The target was an ABM domain-containing protein from an unclassified Novosphingobium, and the sequence used may represent just one domain of it.

Target sequence: MDLLIKHYVLRAKEGAAEALLAELGRLSELLSALDGVVGVDIWQDEADANRCIFIERWQSAAHYAEGSQRIDKAAFKALIAHLGAPPEVSTLNARGVGEG

The site lay where helices met strands. Target residues Y8, L10, F76 and L79 formed a largely hydrophobic patch, with polar E56 and Y64 nearby. A helical stretch presented K73, K77 and I80, and a loop contributed P86 and P87.

The binder was a nanobody of 122 residues, numbered sequentially along the chain, as is the target, rather than by an antibody scheme.

Starting binder: QVQLQESGGGLVQAGGSLRLSCAASGRTFSILAMGWFRQAPGKEREFVAAVDVGDGTTYNADSVKGRFTISRDNAKNTVSLQMNSLKPEDTAVYYCAAFVDNPDSTIPTVYWGQGTQVTVSS

Folding the sequences together gives this model.
Amino acid sequence: MDLLIKHYVLRAKEGAAEALLAELGRLSELLSALDGVVGVDIWQDEADANRCIFIERWQSAAHYAEGSQRIDKAAFKALIAHLGAPPEVSTLNARGVGEG
Amino acid sequence: QVQLQESGGGLVQAGGSLRLSCAASGRTFSILAMGWFRQAPGKEREFVAAVDVGDGTTYNADSVKGRFTISRDNAKNTVSLQMNSLKPEDTAVYYCAAFVDNPDSTIPTVYWGQGTQVTVSS
Repeated sequence: MDLLIKHYVLRAKEGAAEALLAELGRLSELLSALDGVVGVDIWQDEADANRCIFIERWQSAAHYAEGSQRIDKAAFKALIAHLGAPPEVSTLNARGVGEG
Repeated sequence: QVQLQESGGGLVQAGGSLRLSCAASGRTFSILAMGWFRQAPGKEREFVAAVDVGDGTTYNADSVKGRFTISRDNAKNTVSLQMNSLKPEDTAVYYCAAFVDNPDSTIPTVYWGQGTQVTVSS
């Protein structure tokens, strides 16, 4: 079964990294309650605290298509004030992963 | 595929006013919010103001609170930024931004304009 991966690079404006991470944490909680979400990861670049990675792992593309429509858009609007650059998004399919 | 066109930038003396305008066009995903960021020479782009398209809630950076007012024309997907009591520190390229609900992205897609220069002289 190939997971669908949504991979976001988010760049906080100077001084806003902790606020951005807090908003991403709230988004993670919302997503984790949705059917078809396998996991959500939030990573911060060790060398650049303003660079954050947000990863959604979905059971399938179909689960993503259904589940993404249920997300409260207000959670995303709170990110606007903390951004220093446009978010970069990639949609990826997991390949060749082992069972953990 | 949202296209943003800014207007209203220019040169103004300290204490003066300018009004920026931004019109969104193109085939439509739902716009969730529109706003303004600015970038001064040698600095990172920073948030200035935004308005929620649904409920009209406005957000302002502390550095411009009380001086700048964002407003939206509900009929036109147009946002304006009234900038009063301008200071030399407000000198920057001002970028319009639209936050768009894109079904291919959980986090809203951000579209940017090309930017308009605002220069505030002493």

At the outset, the binder's CDR3 laid T106, I107 and P108 against the hydrophobic patch. Its D52 and D101 paired with target K77 and K73 respectively, and its framework residues F37 and F47 covered target I80. Every structure and outcome here was computed from a structural model, and however plausible, none was verified by measurement. Each round altered the incumbent, meaning the leading design at that point, and was judged against it.

Round 1 made the CDR3 substitution N102->D, which was predicted to be beneficial. The asparagine had no consistent partner, whereas the aspartate just grazed target K73. So faint a contact explains little, although a negative charge near a lysine may have offered some attraction. The variant became the incumbent.

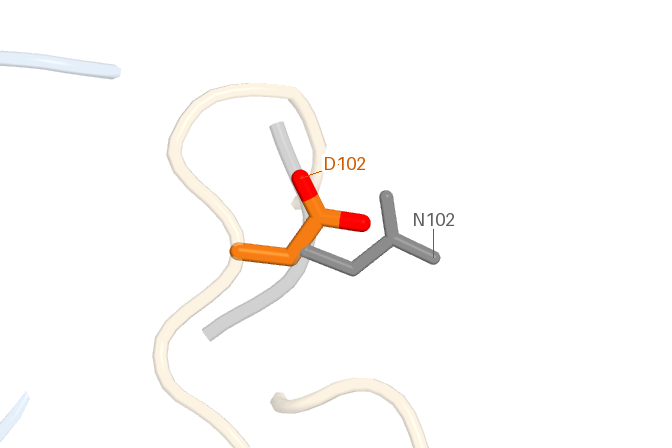
Binder substitution N102->D, with the old side chain gray and the new one orange; target residues, blue in these close-ups, are too distant to be drawn here. In every panel, a dashed line is a polar contact in that particular model; only those that persist from model to model count as bonds in the text.

Round 2 combined L32->F in CDR1 with D101->E in CDR3, and the predicted effect was strongly negative. Binder L32 had brushed target K73 and K77, while D101 lay against K73 and formed a salt bridge with it. The model could not place the variant reliably, so its contacts were unknown. Both side chains had grown beside the same lysine, but this round could not apportion the blame.

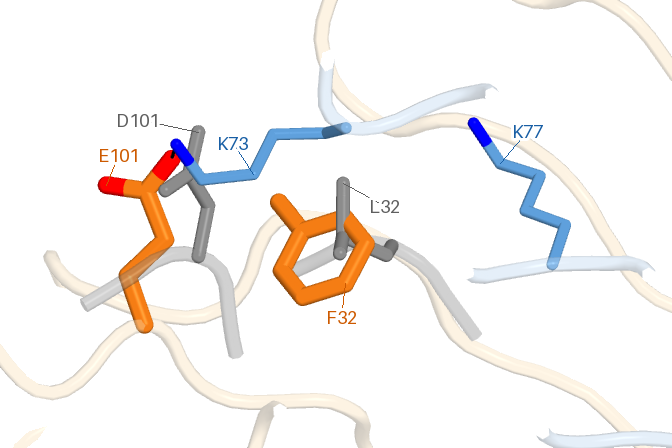
Binder substitutions D101->E and L32->F, with target K73 and K77.

In round 3, G54->P in CDR2 was predicted to be damaging. The glycine had made no regular contact with the target, and the proline variant had no dependable binding mode. Proline restricts the backbone and lacks an amide hydrogen, so it may have distorted the loop that carried the binder's D52. Glycine stayed in place.

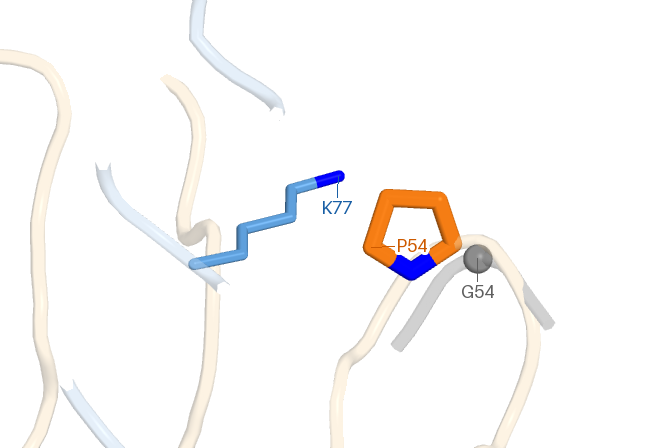
Binder substitution G54->P, with target K77.

Round 4 tested L32->F alone, and the variant was predicted to bind far more weakly. Leucine's light contact with target K73 and K77 gave way to an uncertain placement of the binder. A rigid aromatic ring probably did not fit there, a reminder that a light contact need not mean spare room. This substitution could have accounted for round 2 by itself, leaving the effect of D101->E unresolved.

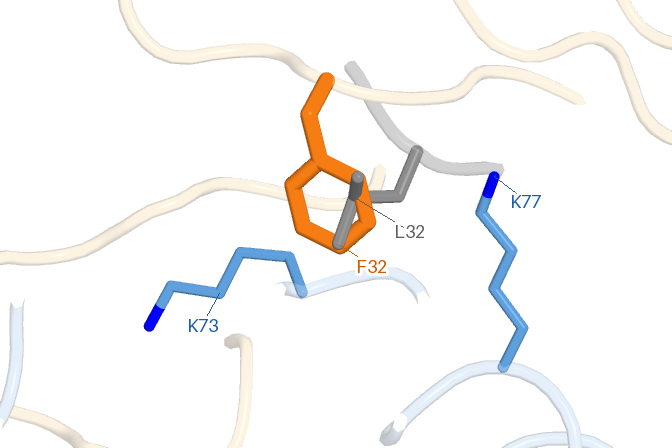
Binder substitution L32->F, with target K73 and K77.

Round 5 paired A33->L in CDR1 with T106->V in CDR3, a combination predicted to be deleterious. Binder residue 33 traded a marginal contact with target I80 for packing against K77. V106 kept the backbone hydrogen bonds to target Y8 and Y64 and added contacts with L27, Y64 and S68, while binder I107 reached target L27. However, valine has a methyl in place of threonine's hydroxyl, and the hydrogen bond to target E56 disappeared. Leaving that carboxylate without its partner may have outweighed the added packing, though neither substitution was tested alone.

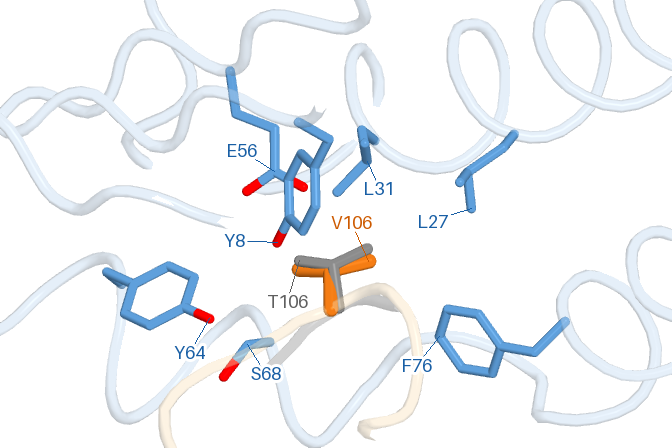
Binder substitution T106->V, with target Y8, L27, L31, E56, Y64, S68 and F76.

With D101->Y in round 6, the binder was predicted to bind more weakly. Aspartate had both packed and paired its charge with target K73, and no trustworthy arrangement emerged for tyrosine. The substitution removed a charge and added a bulky ring at once, so this result could not show which mattered. The incumbent stood.

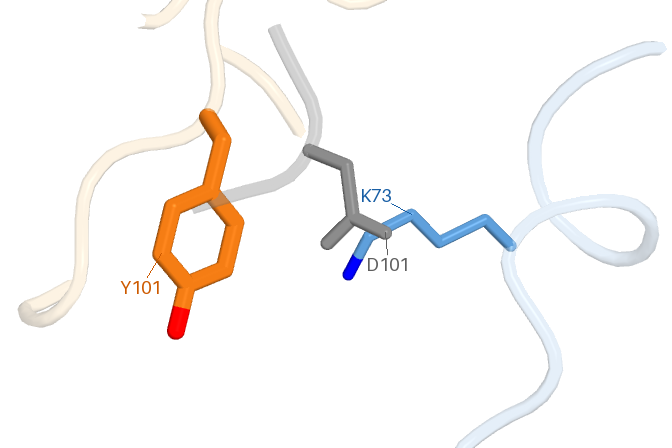
Binder substitution D101->Y, with target K73.

Round 7 introduced S105->L in CDR3 and was predicted to be severely damaging. The serine had made backbone hydrogen bonds with target Y64 and K73, whereas the leucine variant could not be positioned with any certainty. Such bonds require a close approach, which the larger side chain may have obstructed.

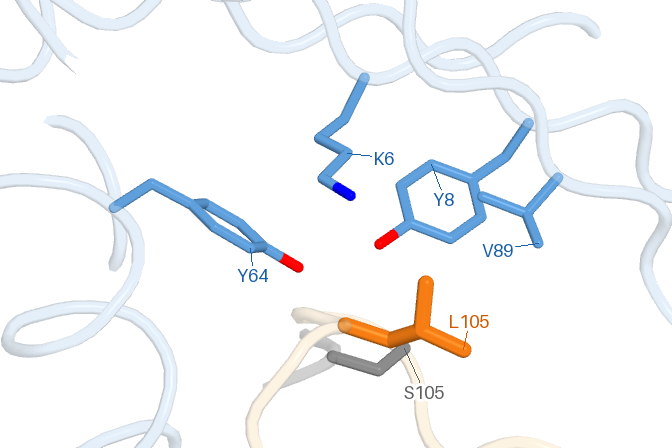
Binder substitution S105->L, with target K6, Y8, Y64 and V89.

For I107->Y, the CDR3 substitution of round 8, the predicted effect was large and negative. Isoleucine had nestled against target Y8, L10 and P87. The model gave no reliable complex with tyrosine, which is longer and ends in a hydroxyl. That mostly nonpolar recess was probably better suited to a compact aliphatic group.

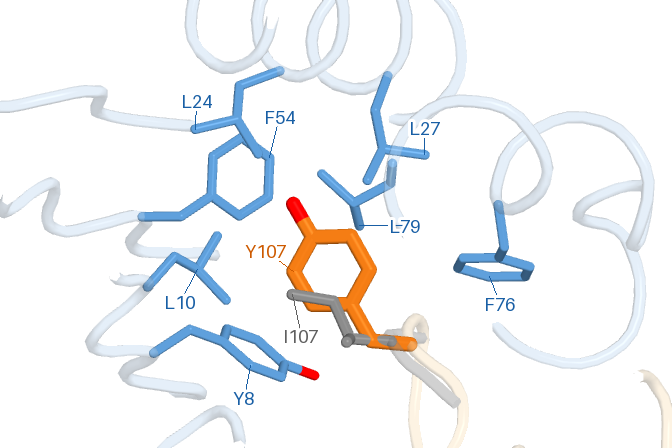
Binder substitution I107->Y, with target Y8, L10, L24, L27, F54, F76 and L79.

Round 9 joined D101->F to I107->L, and this variant was predicted to bind much more weakly. It altered both the binder's link to target K73 and its packing against Y8, L10 and P87, and the resulting placement was too doubtful to interpret. Phenylalanine resembled the tyrosine of round 6, and leucine branches differently from isoleucine, so either could have contributed.

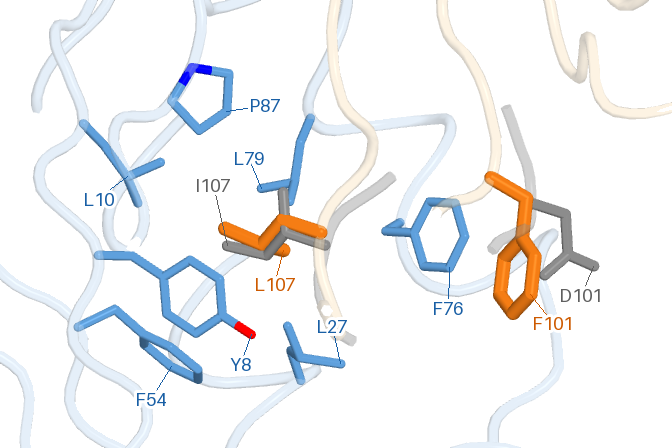
Binder substitutions I107->L and D101->F, with target Y8, L10, L27, F54, F76, L79 and P87.

S105->G followed in round 10 and was predicted to be highly deleterious. Glycine can in principle make the backbone hydrogen bonds that serine made with target Y64 and K73, yet the variant found no credible binding mode. Its flexibility may have loosened the loop. Taken with round 7, this suggested that the position needed a side chain, but a small one.

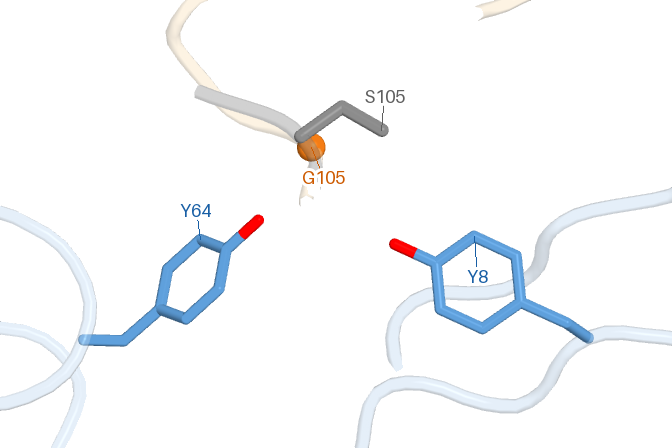
Binder substitution S105->G, with target Y8 and Y64.

Round 11 brought together Y59->R in CDR2 and I107->T, with a sharply negative predicted effect. Binder Y59 had rested against target A81, and I107 against Y8, L10 and P87. The new contacts could not be established. Both substitutions put more polar groups against largely nonpolar surfaces, a plausible cost that could not be assigned to either alone. The design from round 1 remained the incumbent.

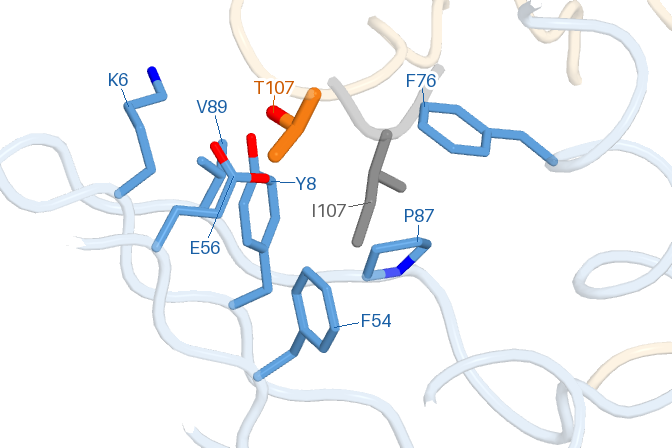
Binder substitution I107->T, with the variant laid onto the earlier design's pose beside target K6, Y8, F54, E56, F76, P87 and V89.

In round 12, D52->W in CDR2 was predicted to be advantageous. Aspartate had contacted only target K77, forming a salt bridge. Tryptophan gave up that bridge but spread across K73, A74, F76, K77 and I80, and binder I107 gained contact with target L27. Lysine has a long hydrocarbon stem that can lie against a ring, and covering this helical face was probably worth more than the ion pair. This design took over as the incumbent.

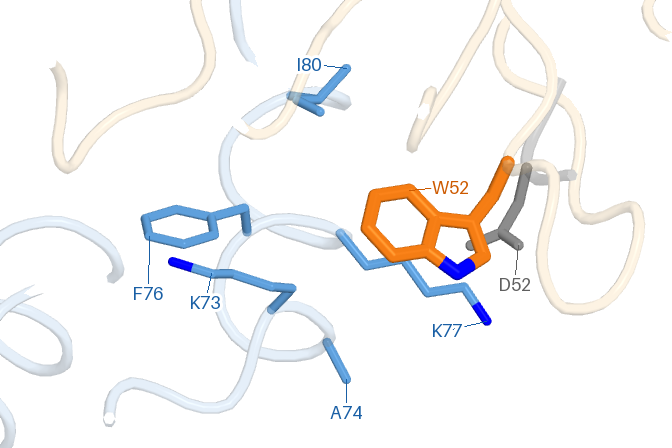
Binder substitution D52->W, with target K73, A74, F76, K77 and I80.

Round 13 tried S105->V, which was predicted to be damaging. Valine preserved serine's backbone hydrogen bond to target Y64 and added packing against Y8 and V89, while binder I107 gained a backbone hydrogen bond to Y8. These contacts did not explain the setback. Branching so near the backbone may have strained the loop, and serine was retained.

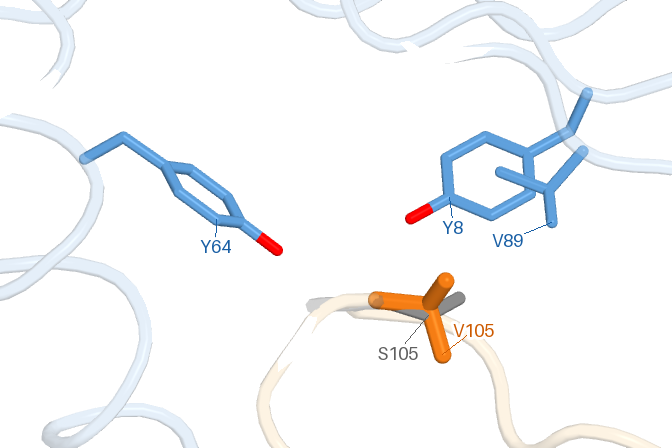
Binder substitution S105->V, with target Y8, Y64 and V89.

D101->Q, in round 14, was predicted to be neutral. Glutamine still lay against target K73 but could not form the salt bridge. The charge therefore seemed dispensable, at least with W52 present, which pointed to ring bulk as the likelier problem in round 6. With no gain, the incumbent kept its aspartate.

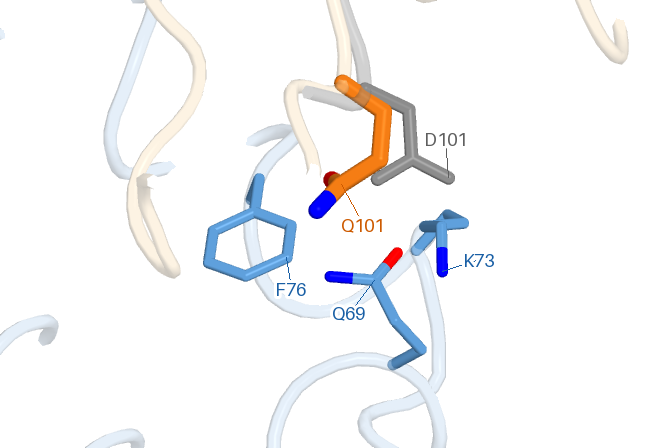
Binder substitution D101->Q, with target Q69, K73 and F76.

Round 15 coupled F29->S in CDR1 with V110->L in CDR3, and the variant was predicted to bind more tightly. Binder residue 29 had no lasting target contact in either form. Valine had reached only target P86, whereas the longer leucine spanned I80, P86 and P87, and binder T106 gained a hydrogen bond to target Y64. Fuller hydrophobic packing was a reasonable explanation, but an indirect effect of F29->S could not be excluded. Both substitutions were carried forward.

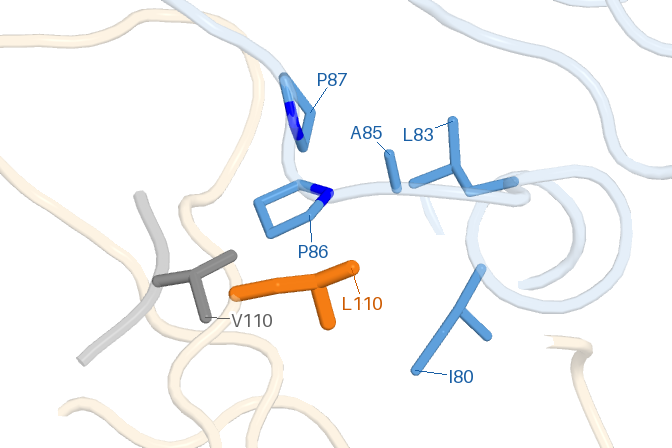
Binder substitution V110->L, with target I80, L83, A85, P86 and P87.

Round 16 made G54->R and T57->S, both in CDR2, and the predicted effect was positive. Arginine formed a salt bridge with target D72, where glycine had offered no contact. Serine kept threonine's hydrogen bond to target K77 but shed its packing there. Elsewhere, binder S105 and T106 gained backbone hydrogen bonds to target K73, and T106 met L31, while binder W52 lost contact with target F76 and I107 with L27. The new charge pair may have helped, though only the combination was tested. It became the incumbent.

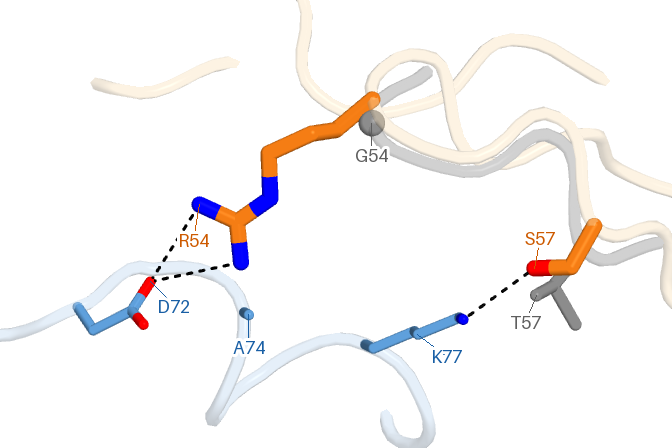
Binder substitutions T57->S and G54->R, with target D72, A74 and K77.

The best design overall came from round 16 and carried F29->S, D52->W, G54->R, T57->S, N102->D and V110->L. It was predicted to bind far more tightly than the starting nanobody, and its interface was modelled with confidence.

Final binder: QVQLQESGGGLVQAGGSLRLSCAASGRTSSILAMGWFRQAPGKEREFVAAVWVRDGSTYNADSVKGRFTISRDNAKNTVSLQMNSLKPEDTAVYYCAAFVDDPDSTIPTLYWGQGTQVTVSS

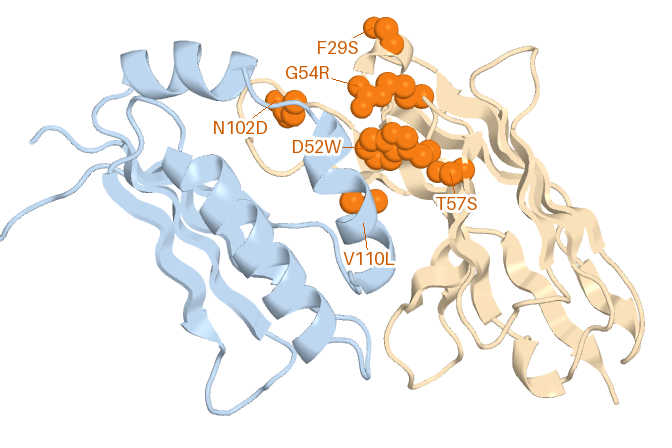
The whole final complex, with the target pale blue, the binder pale orange and the side chains that differ from the start as orange spheres.

For this target, the predictions favored preserving the CDR3 core. That meant a small serine at binder position 105, a threonine at 106 whose hydroxyl could reach target E56, and an isoleucine at 107 against target Y8 and L10. Binder F37, F47, F99, P108 and W112, never varied, supplied further hydrophobic cover around target F76, I80 and P86.

Around that core, they favored tryptophan at binder position 52 across target K73 and K77, a nonaromatic polar residue at 101, and aspartate at 102. With the caveat that each arrived with a partner, they also supported leucine at 110 against target I80 and P86, and arginine at 54 facing target D72. Binder D55, S57 and Y59 provided polar partners for target K77.

The predictions argued against aromatic rings at binder positions 32, 101 and 107, proline at 54, and either enlarging or removing the side chain at 105. More tentatively, they disfavored losing the hydroxyl at 106, even in exchange for extra packing.